# Design review: a minibinder against a YCII-related protein

The target was a YCII-related domain-containing protein from an Alphaproteobacteria bacterium.

Target sequence: MYVLFGVKTDDIEEANKWLEELLCERSQGRHNEYVGEYYKFGGFSGETVKLCSGTTEDEEGDYPTDEDHPDWALLVFLDDTAEDSARLKALEARPDRFEKLRANRYEDDERDGS

Starting binder, 67 residues: SKEAVERLKEIIEENFEYLFGGGPTKKKMEELKKFMQQFAKENGISQEDLEIVLDMVQFMIRREYLR

Here is the predicted structure of the unmutated complex.
């Protein structure tokens, strides 16, 4: 499952502090060519949480990191997450700081729903 | 090595539709991660660099398939 939240501040350092406190984890600062600088929770295995700018900059100009939610200064991505994720539940418990914008589910064709 | 990291990125980018067409199901993501770990073992890619490549892949998936 892939979940998107908007953050109710435009200050990425404040947002990172909110996440570190909420999740009881330290983030890692990272960079890649798709979004630029971001803060990451989690590793190679399992779920990750990524705090990103809502605007992506490239040589041709600025564009929304998520085209369906262009008005958010900061976004939080939960990637490869489970329905019962503790991090997901923690974010859902703070609608005063994080607004759930979308959840995408992709099921394998052999899943029986147990 | 930087050359191995760039080659891994190229392989994933060249095969992106094959890997993720129809969406990033749990099975497709598990298969990708297994391939990436084997590639890293064979080519001397650090765990940190592998995580950065996976992050890039997940941003690409969101851009192409998650709306």
């Amino acid at each position: 499952m892939y979940v998107l939240f908007g953050v109710k501040t435009d200050d990425i350092e404040e947002a990172n502090k909110w996440l570190e406190e909420l999740l009881c984890e330290r983030s890692q600062g990272r960079h890649n060519e798709y979004v630029g600088e971001y803060y990451k929770f989690g590793g190679f295995s399992g779920e990750t949480v990524k705090l990103c700018s809502g605007t992506t900059e490239d040589e041709e100009g600025d564009y929304p990191t998520d085209e369906d939610h262009p008005d958010w200064a900061l976004l939080v991505f939960l990637d490869d997450t489970a329905e019962d994720s503790a991090r997901l539940k923690a974010l859902e418990a703070r609608p005063d700081r994080f607004e759930k914008l979308r959840a995408n589910r992709y099921e394998d064709d052999e899943r029986d729903g147990s | 090595s930087k050359e191995a990291v760039e080659r891994l990125k190229e392989i994933i980018e060249e095969n992106f539709e094959y890997l993720f067409g129809g969406g990033p199901t749990k099975k497709k993501m598990e298969e990708l991660k297994k391939f990436m770990q084997q590639f890293a073992k064979e080519n001397g890619i650090s765990q940190e660099d592998l995580e950065i490549v996976l992050d890039m892949v997940q941003f690409m998936i969101r851009r192409e398939y998650l709306r």

The binder's helix 3 lay across target strands presenting aromatic residues (Tyr2, Tyr38, Phe77) and basic ones (Arg30, Lys40, Lys50). Helices 2 and 3 both met the target's loop residue Phe44, while the loop before helix 2 reached the target's tail around Tyr106.

All structures and outcomes here were predicted by computation, and none was measured experimentally. Each round edited the best design so far, called the parent. Edited residues belong to the binder, and their contact partners to the target.

## Helix 3 and the strand face

Round 1 paired Asp55 to Asn with Met60 to Leu, and predicted engagement of the target waned sharply. Asp55 had formed salt bridges with Lys40 and Lys50, whereas neutral Asn offered hydrogen bonds to Tyr38 and Lys50. Leu60 lost the contact with Tyr34. The missing bridges probably mattered, though either edit could have contributed.

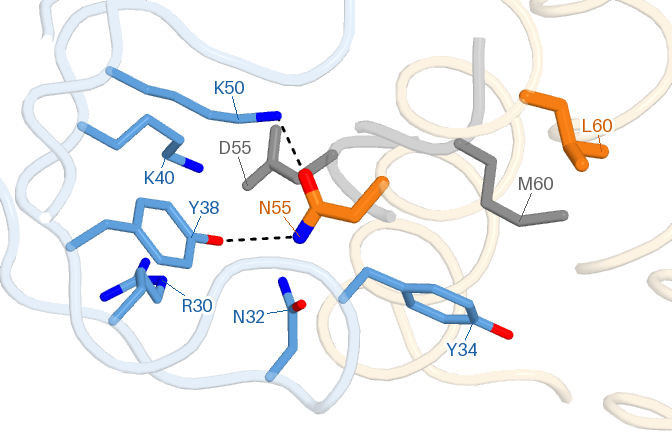
Asp55 to Asn and Met60 to Leu near target Tyr34, Lys40 and Lys50, with old side chains gray, new ones orange and target residues blue. Throughout, dashed lines are the polar contacts of just the one model drawn; the text follows the consensus of the predictions, so the two can differ.

Introduced in round 2, Thr25 to Leu and Met60 to Arg produced a gain in predicted binding. In the loop, Leu25 kept Tyr106 but released Glu107, while Arg60 lay against Tyr34 as Met had. Binder Gln58 gained a hydrogen bond to target Tyr2. The contacts singled out neither edit, and both were carried forward.

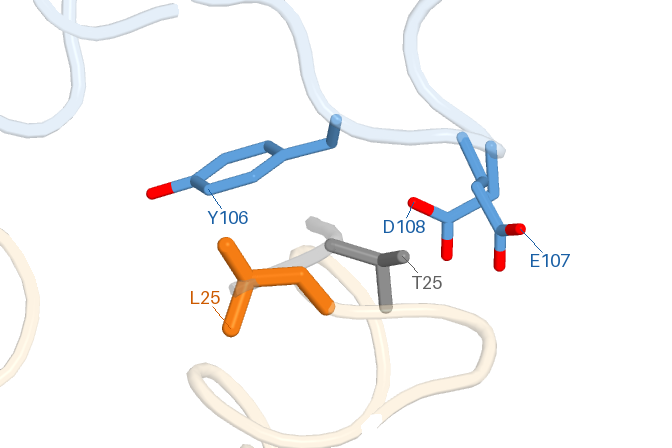
Thr25 to Leu beside target Tyr106, Glu107 and Asp108.

With Asp55 to Ser and Phe59 to Met in round 3, the modelled binder appeared to bind far less tightly. Ser55 exchanged the salt bridges for a hydrogen bond to Asn32. Met59 retained Val35 and Phe77 but lost Asn32, Tyr38 and Lys50, so charge pairing and packing diminished together.

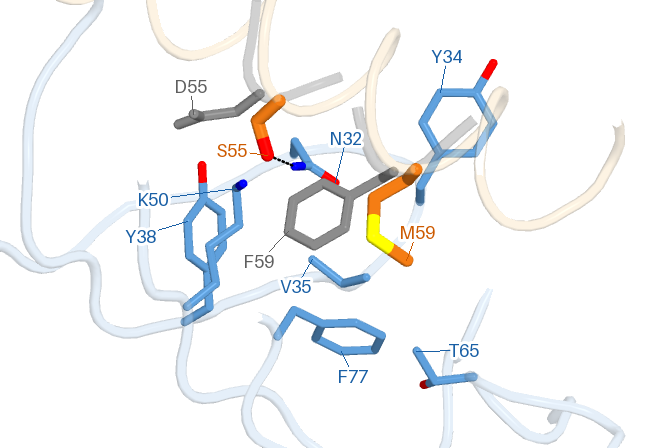
Asp55 to Ser and Phe59 to Met among target Asn32, Tyr38, Lys50 and Phe77.

Round 4 combined Gln37 to Ile with Met56 to Lys, and predicted affinity sank below the parent's. Ile37 still touched Phe44. Lys56 gained a salt bridge to Glu33 but left Asn32, suggesting that the new charge pair was a poor substitute for methionine's packing.

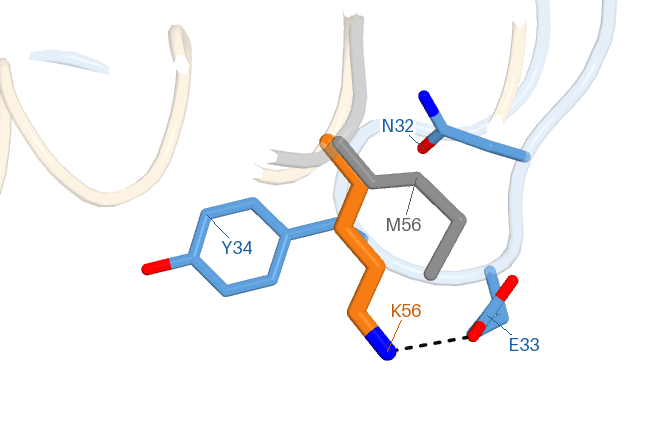
Met56 to Lys beside target Asn32, Glu33 and Tyr34.

Round 5 modelled Gln47 to Glu and Met56 to Glu, which appeared to impair binding. Position 47 only grazed Phe44 either way. Glu56 kept Asn32 but lost Glu33 and Tyr34, perhaps because the target's Glu33 repelled it.

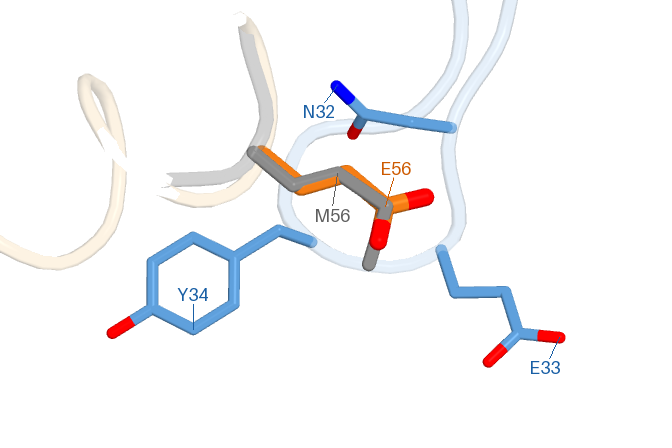
Met56 to Glu beside target Asn32, Glu33 and Tyr34.

After Met29 to Arg and Asp55 to Glu in round 6, computed engagement fell steeply. The longer Glu55 still bridged to Arg30 and Lys40 but no longer to Lys50, suggesting that placement mattered as well as charge. Arg29, replacing a marginal contact with Tyr2, paired with target Asp80, while binder Lys33 lost that same partner.

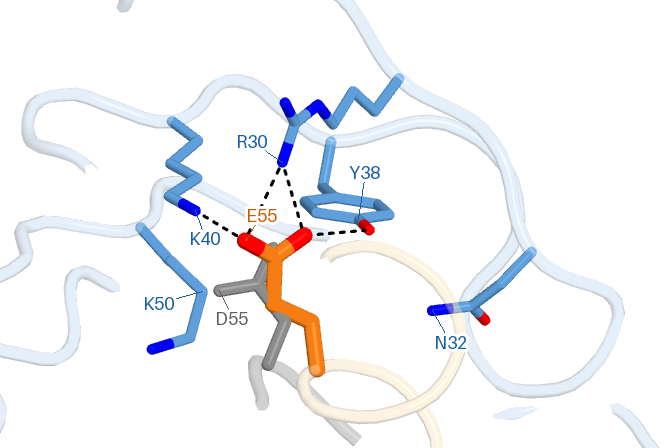
Asp55 to Glu among target Arg30, Tyr38, Lys40 and Lys50.

In round 7, Ile52 to Pro and Met56 to Phe produced a large loss in predicted binding. Pro52 kept little of isoleucine's contact with Arg30, and Phe56 held Tyr34 without Asn32 or Glu33. Proline lacks a backbone amide hydrogen and may also have disturbed helix 3.

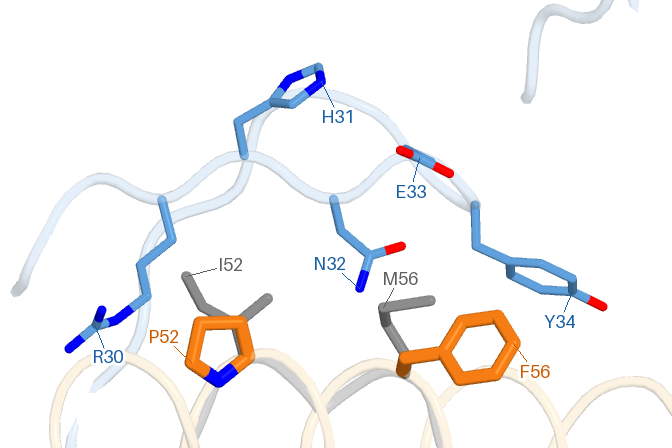
Ile52 to Pro and Met56 to Phe along target residues Arg30 through Tyr34.

With Leu25 to Ile and Phe59 to Trp in round 8, the binder was predicted to hold less tightly. Ile25 stayed on Tyr106. Trp59 kept most of phenylalanine's partners and added Tyr34 and Cys52, but binder Lys26 and Gln58 lost hydrogen bonds. The bulkier ring may have shifted the binder's seating.

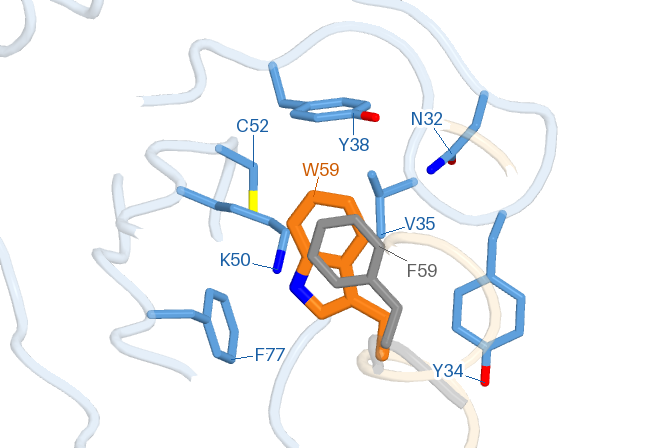
Phe59 to Trp among target Tyr34, Val35, Tyr38, Cys52 and Phe77.

## The ends of helix 3 and their neighbours

Round 9 made Arg62 to Tyr and Leu66 to Val, and expected affinity dropped below the parent's. Tyr62 retained packing against Tyr2 and Phe77 but surrendered the Asp79 salt bridge and hydrogen bonds to the Val3 and Leu78 backbone. The shorter Val66 reached Asn104 but no longer Tyr2. Either loss could account for the result.

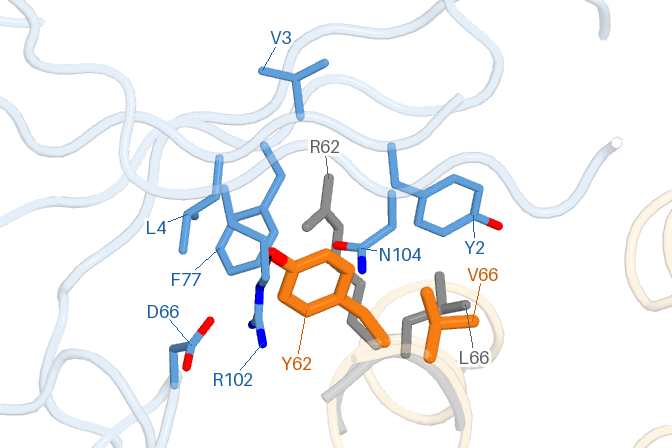
Arg62 to Tyr and Leu66 to Val near target Tyr2, Phe77, Arg102 and Asn104.

Round 10 modelled Lys33 to Phe and Glu51 to Asp, which appeared to impair binding severely. On helix 2, Phe33 touched Phe44 and Ser45 but could not replace the Asp80 salt bridge. Asp51 kept its bridge to Arg30 yet lost Gly43 and the hydrogen bond to Phe44's backbone, plausibly through shorter reach.

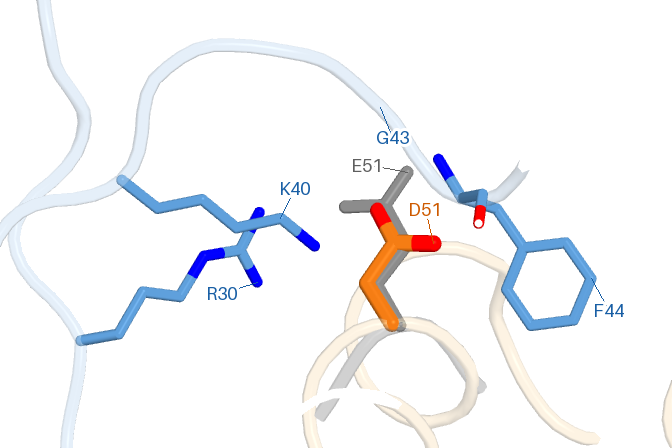
Glu51 to Asp beside target Arg30, Lys40, Gly43 and Phe44.

Round 11 brought Leu25 to Lys and Arg62 to His, and predicted engagement intensified. His62 stayed against Tyr2 and Phe77 and hydrogen-bonded to Asp79 and Arg102, probably relieving arginine's repulsion from Arg102 while preserving a polar link. Lys25 moved from Tyr106 to the acidic Glu107 and Asp108, and binder Pro24 gained a backbone hydrogen bond with target Glu107. Both edits entered the parent.

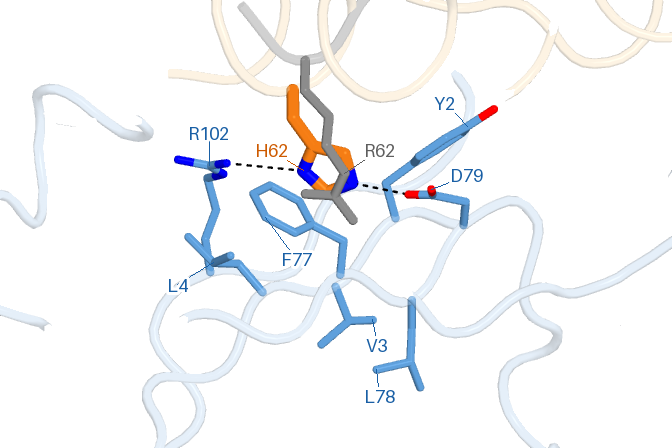
Arg62 to His among target Tyr2, Phe77, Asp79 and Arg102.

Introduced in round 12, Met29 to Glu and Arg60 to Asp produced a loss in computed binding. Glu29 kept methionine's contact with Tyr106 and added hydrogen bonds to it and Tyr2, but sat near Asp80, where repulsion may have outweighed them. Asp60 still touched Tyr34, leaving its role unclear.

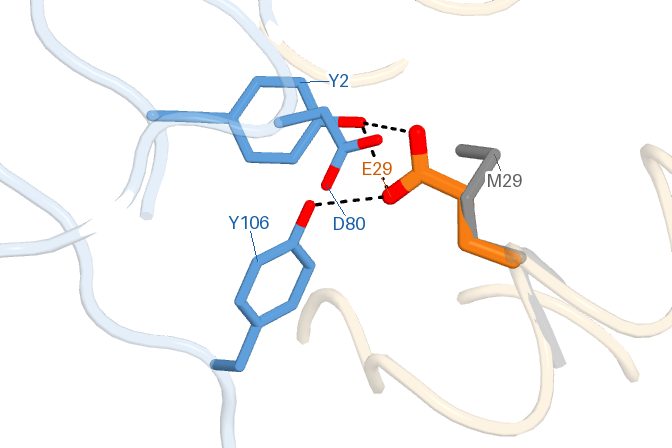
Met29 to Glu near target Tyr2, Asp80 and Tyr106.

With Arg60 to Lys and His62 to Thr in round 13, the modelled binder appeared to bind less tightly. Lys60 preserved the Tyr34 contact, but Thr62 retained only Phe77. Like tyrosine earlier, it lacked a bond to Asp79, suggesting that merely avoiding positive charge here was insufficient.

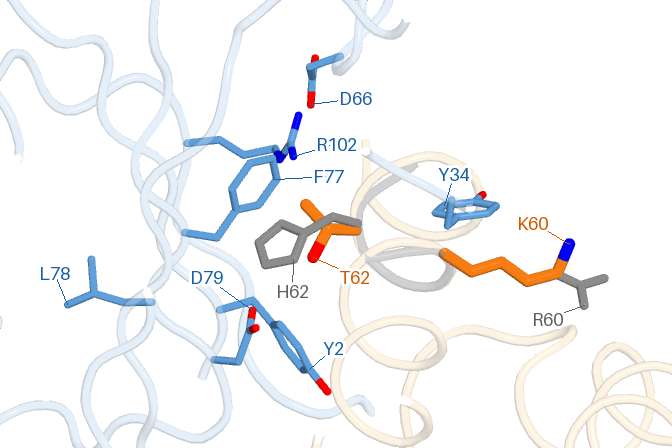
Arg60 to Lys and His62 to Thr near target Tyr34, Phe77, Asp79 and Arg102.

## The binder's loops and helix 2

Round 14 tried Lys25 to Asp and Leu66 to Ala, and predicted affinity sank below the parent's. Asp25 left Glu107 and Asp108, consistent with repulsion from the acidic tail. Small Ala66 kept Asn104 but lost Tyr2 and Arg102.

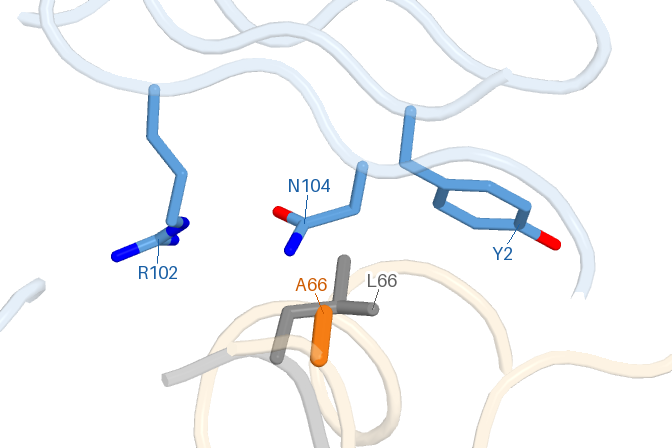
Leu66 to Ala beside target Tyr2, Arg102 and Asn104.

Round 15 modelled Lys25 to Phe and Leu66 to Arg, which appeared to weaken binding. Phe25 shifted to Tyr2 and Tyr106, and binder Pro24 lost its backbone bond with target Glu107. Arg66 gained a salt bridge to Asp68 but left Tyr2 and brought positive charge near Arg102, possibly an unfavorable trade.

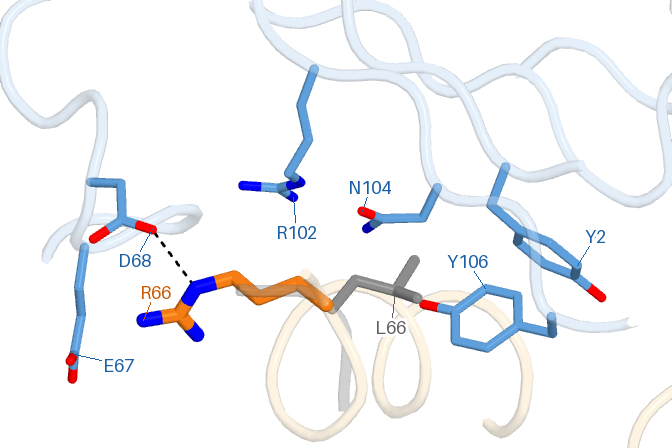
Leu66 to Arg near target Tyr2, Asp68, Arg102 and Asn104.

After Lys33 to Tyr and Ile61 to Lys in round 16, predicted engagement waned sharply. Tyr33 kept Phe44 but replaced the Asp80 salt bridge with a hydrogen bond. Where Ile61 had only brushed Tyr2, Lys bonded to it and to Asp79. Those gains apparently failed to offset the lost bridge and reduced contact with the target's tail.

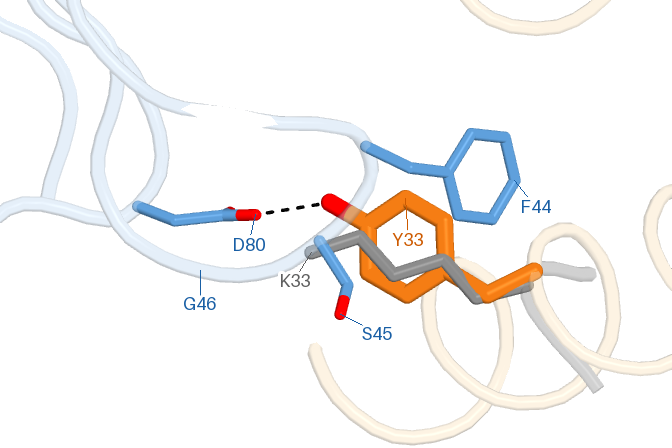
Lys33 to Tyr beside target Phe44, Ser45 and Asp80.

Introduced in round 17, Lys27 to Ser and Leu66 to Phe produced a gain in predicted binding. Ser27 made no lasting contact, and binder positions 26 and 27 lost backbone hydrogen bonds to target Asp108. Phe66 kept leucine's partners, Tyr2, Arg102 and Asn104. Its flat ring may have covered them better, though the contacts alone did not explain the gain. Both edits were kept.

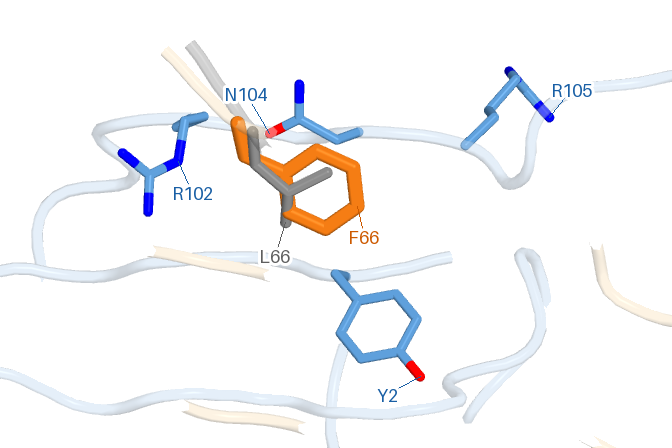
Leu66 to Phe beside target Tyr2, Arg102 and Asn104.

## The whole interface

Round 17 gave the best design, predicted to be far better than the start. Its net edits were Thr25 to Lys, Lys27 to Ser, Met60 to Arg, Arg62 to His and Leu66 to Phe.

Final binder: SKEAVERLKEIIEENFEYLFGGGPKKSKMEELKKFMQQFAKENGISQEDLEIVLDMVQFRIHREYFR

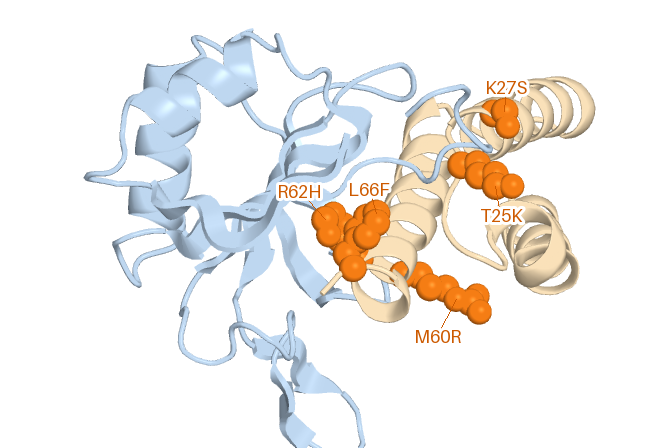
The final complex, with the target pale blue, the binder pale orange and side chains differing from the start as orange spheres.

Because edits came in pairs, single-position preferences remained inferences. On helix 3, the predictions favored Asp55 between target Lys40 and Lys50, Glu51 reaching target Arg30 and the Phe44 backbone, flexible nonpolar Met56, and Phe59 against target Val35, Tyr38 and Phe77. Around that core, they favored Lys33 beside target Asp80, Lys25 at the acidic tail, Arg60 on target Tyr34, His62 linking target Asp79 and Arg102, and a large hydrophobic residue at 66.

They disfavored changing the length of the acids at binder positions 51 and 55, removing charge at 33 or 55, resizing Phe59, placing proline in helix 3, adding charge at 29 or 56, and using small or basic residues at 66.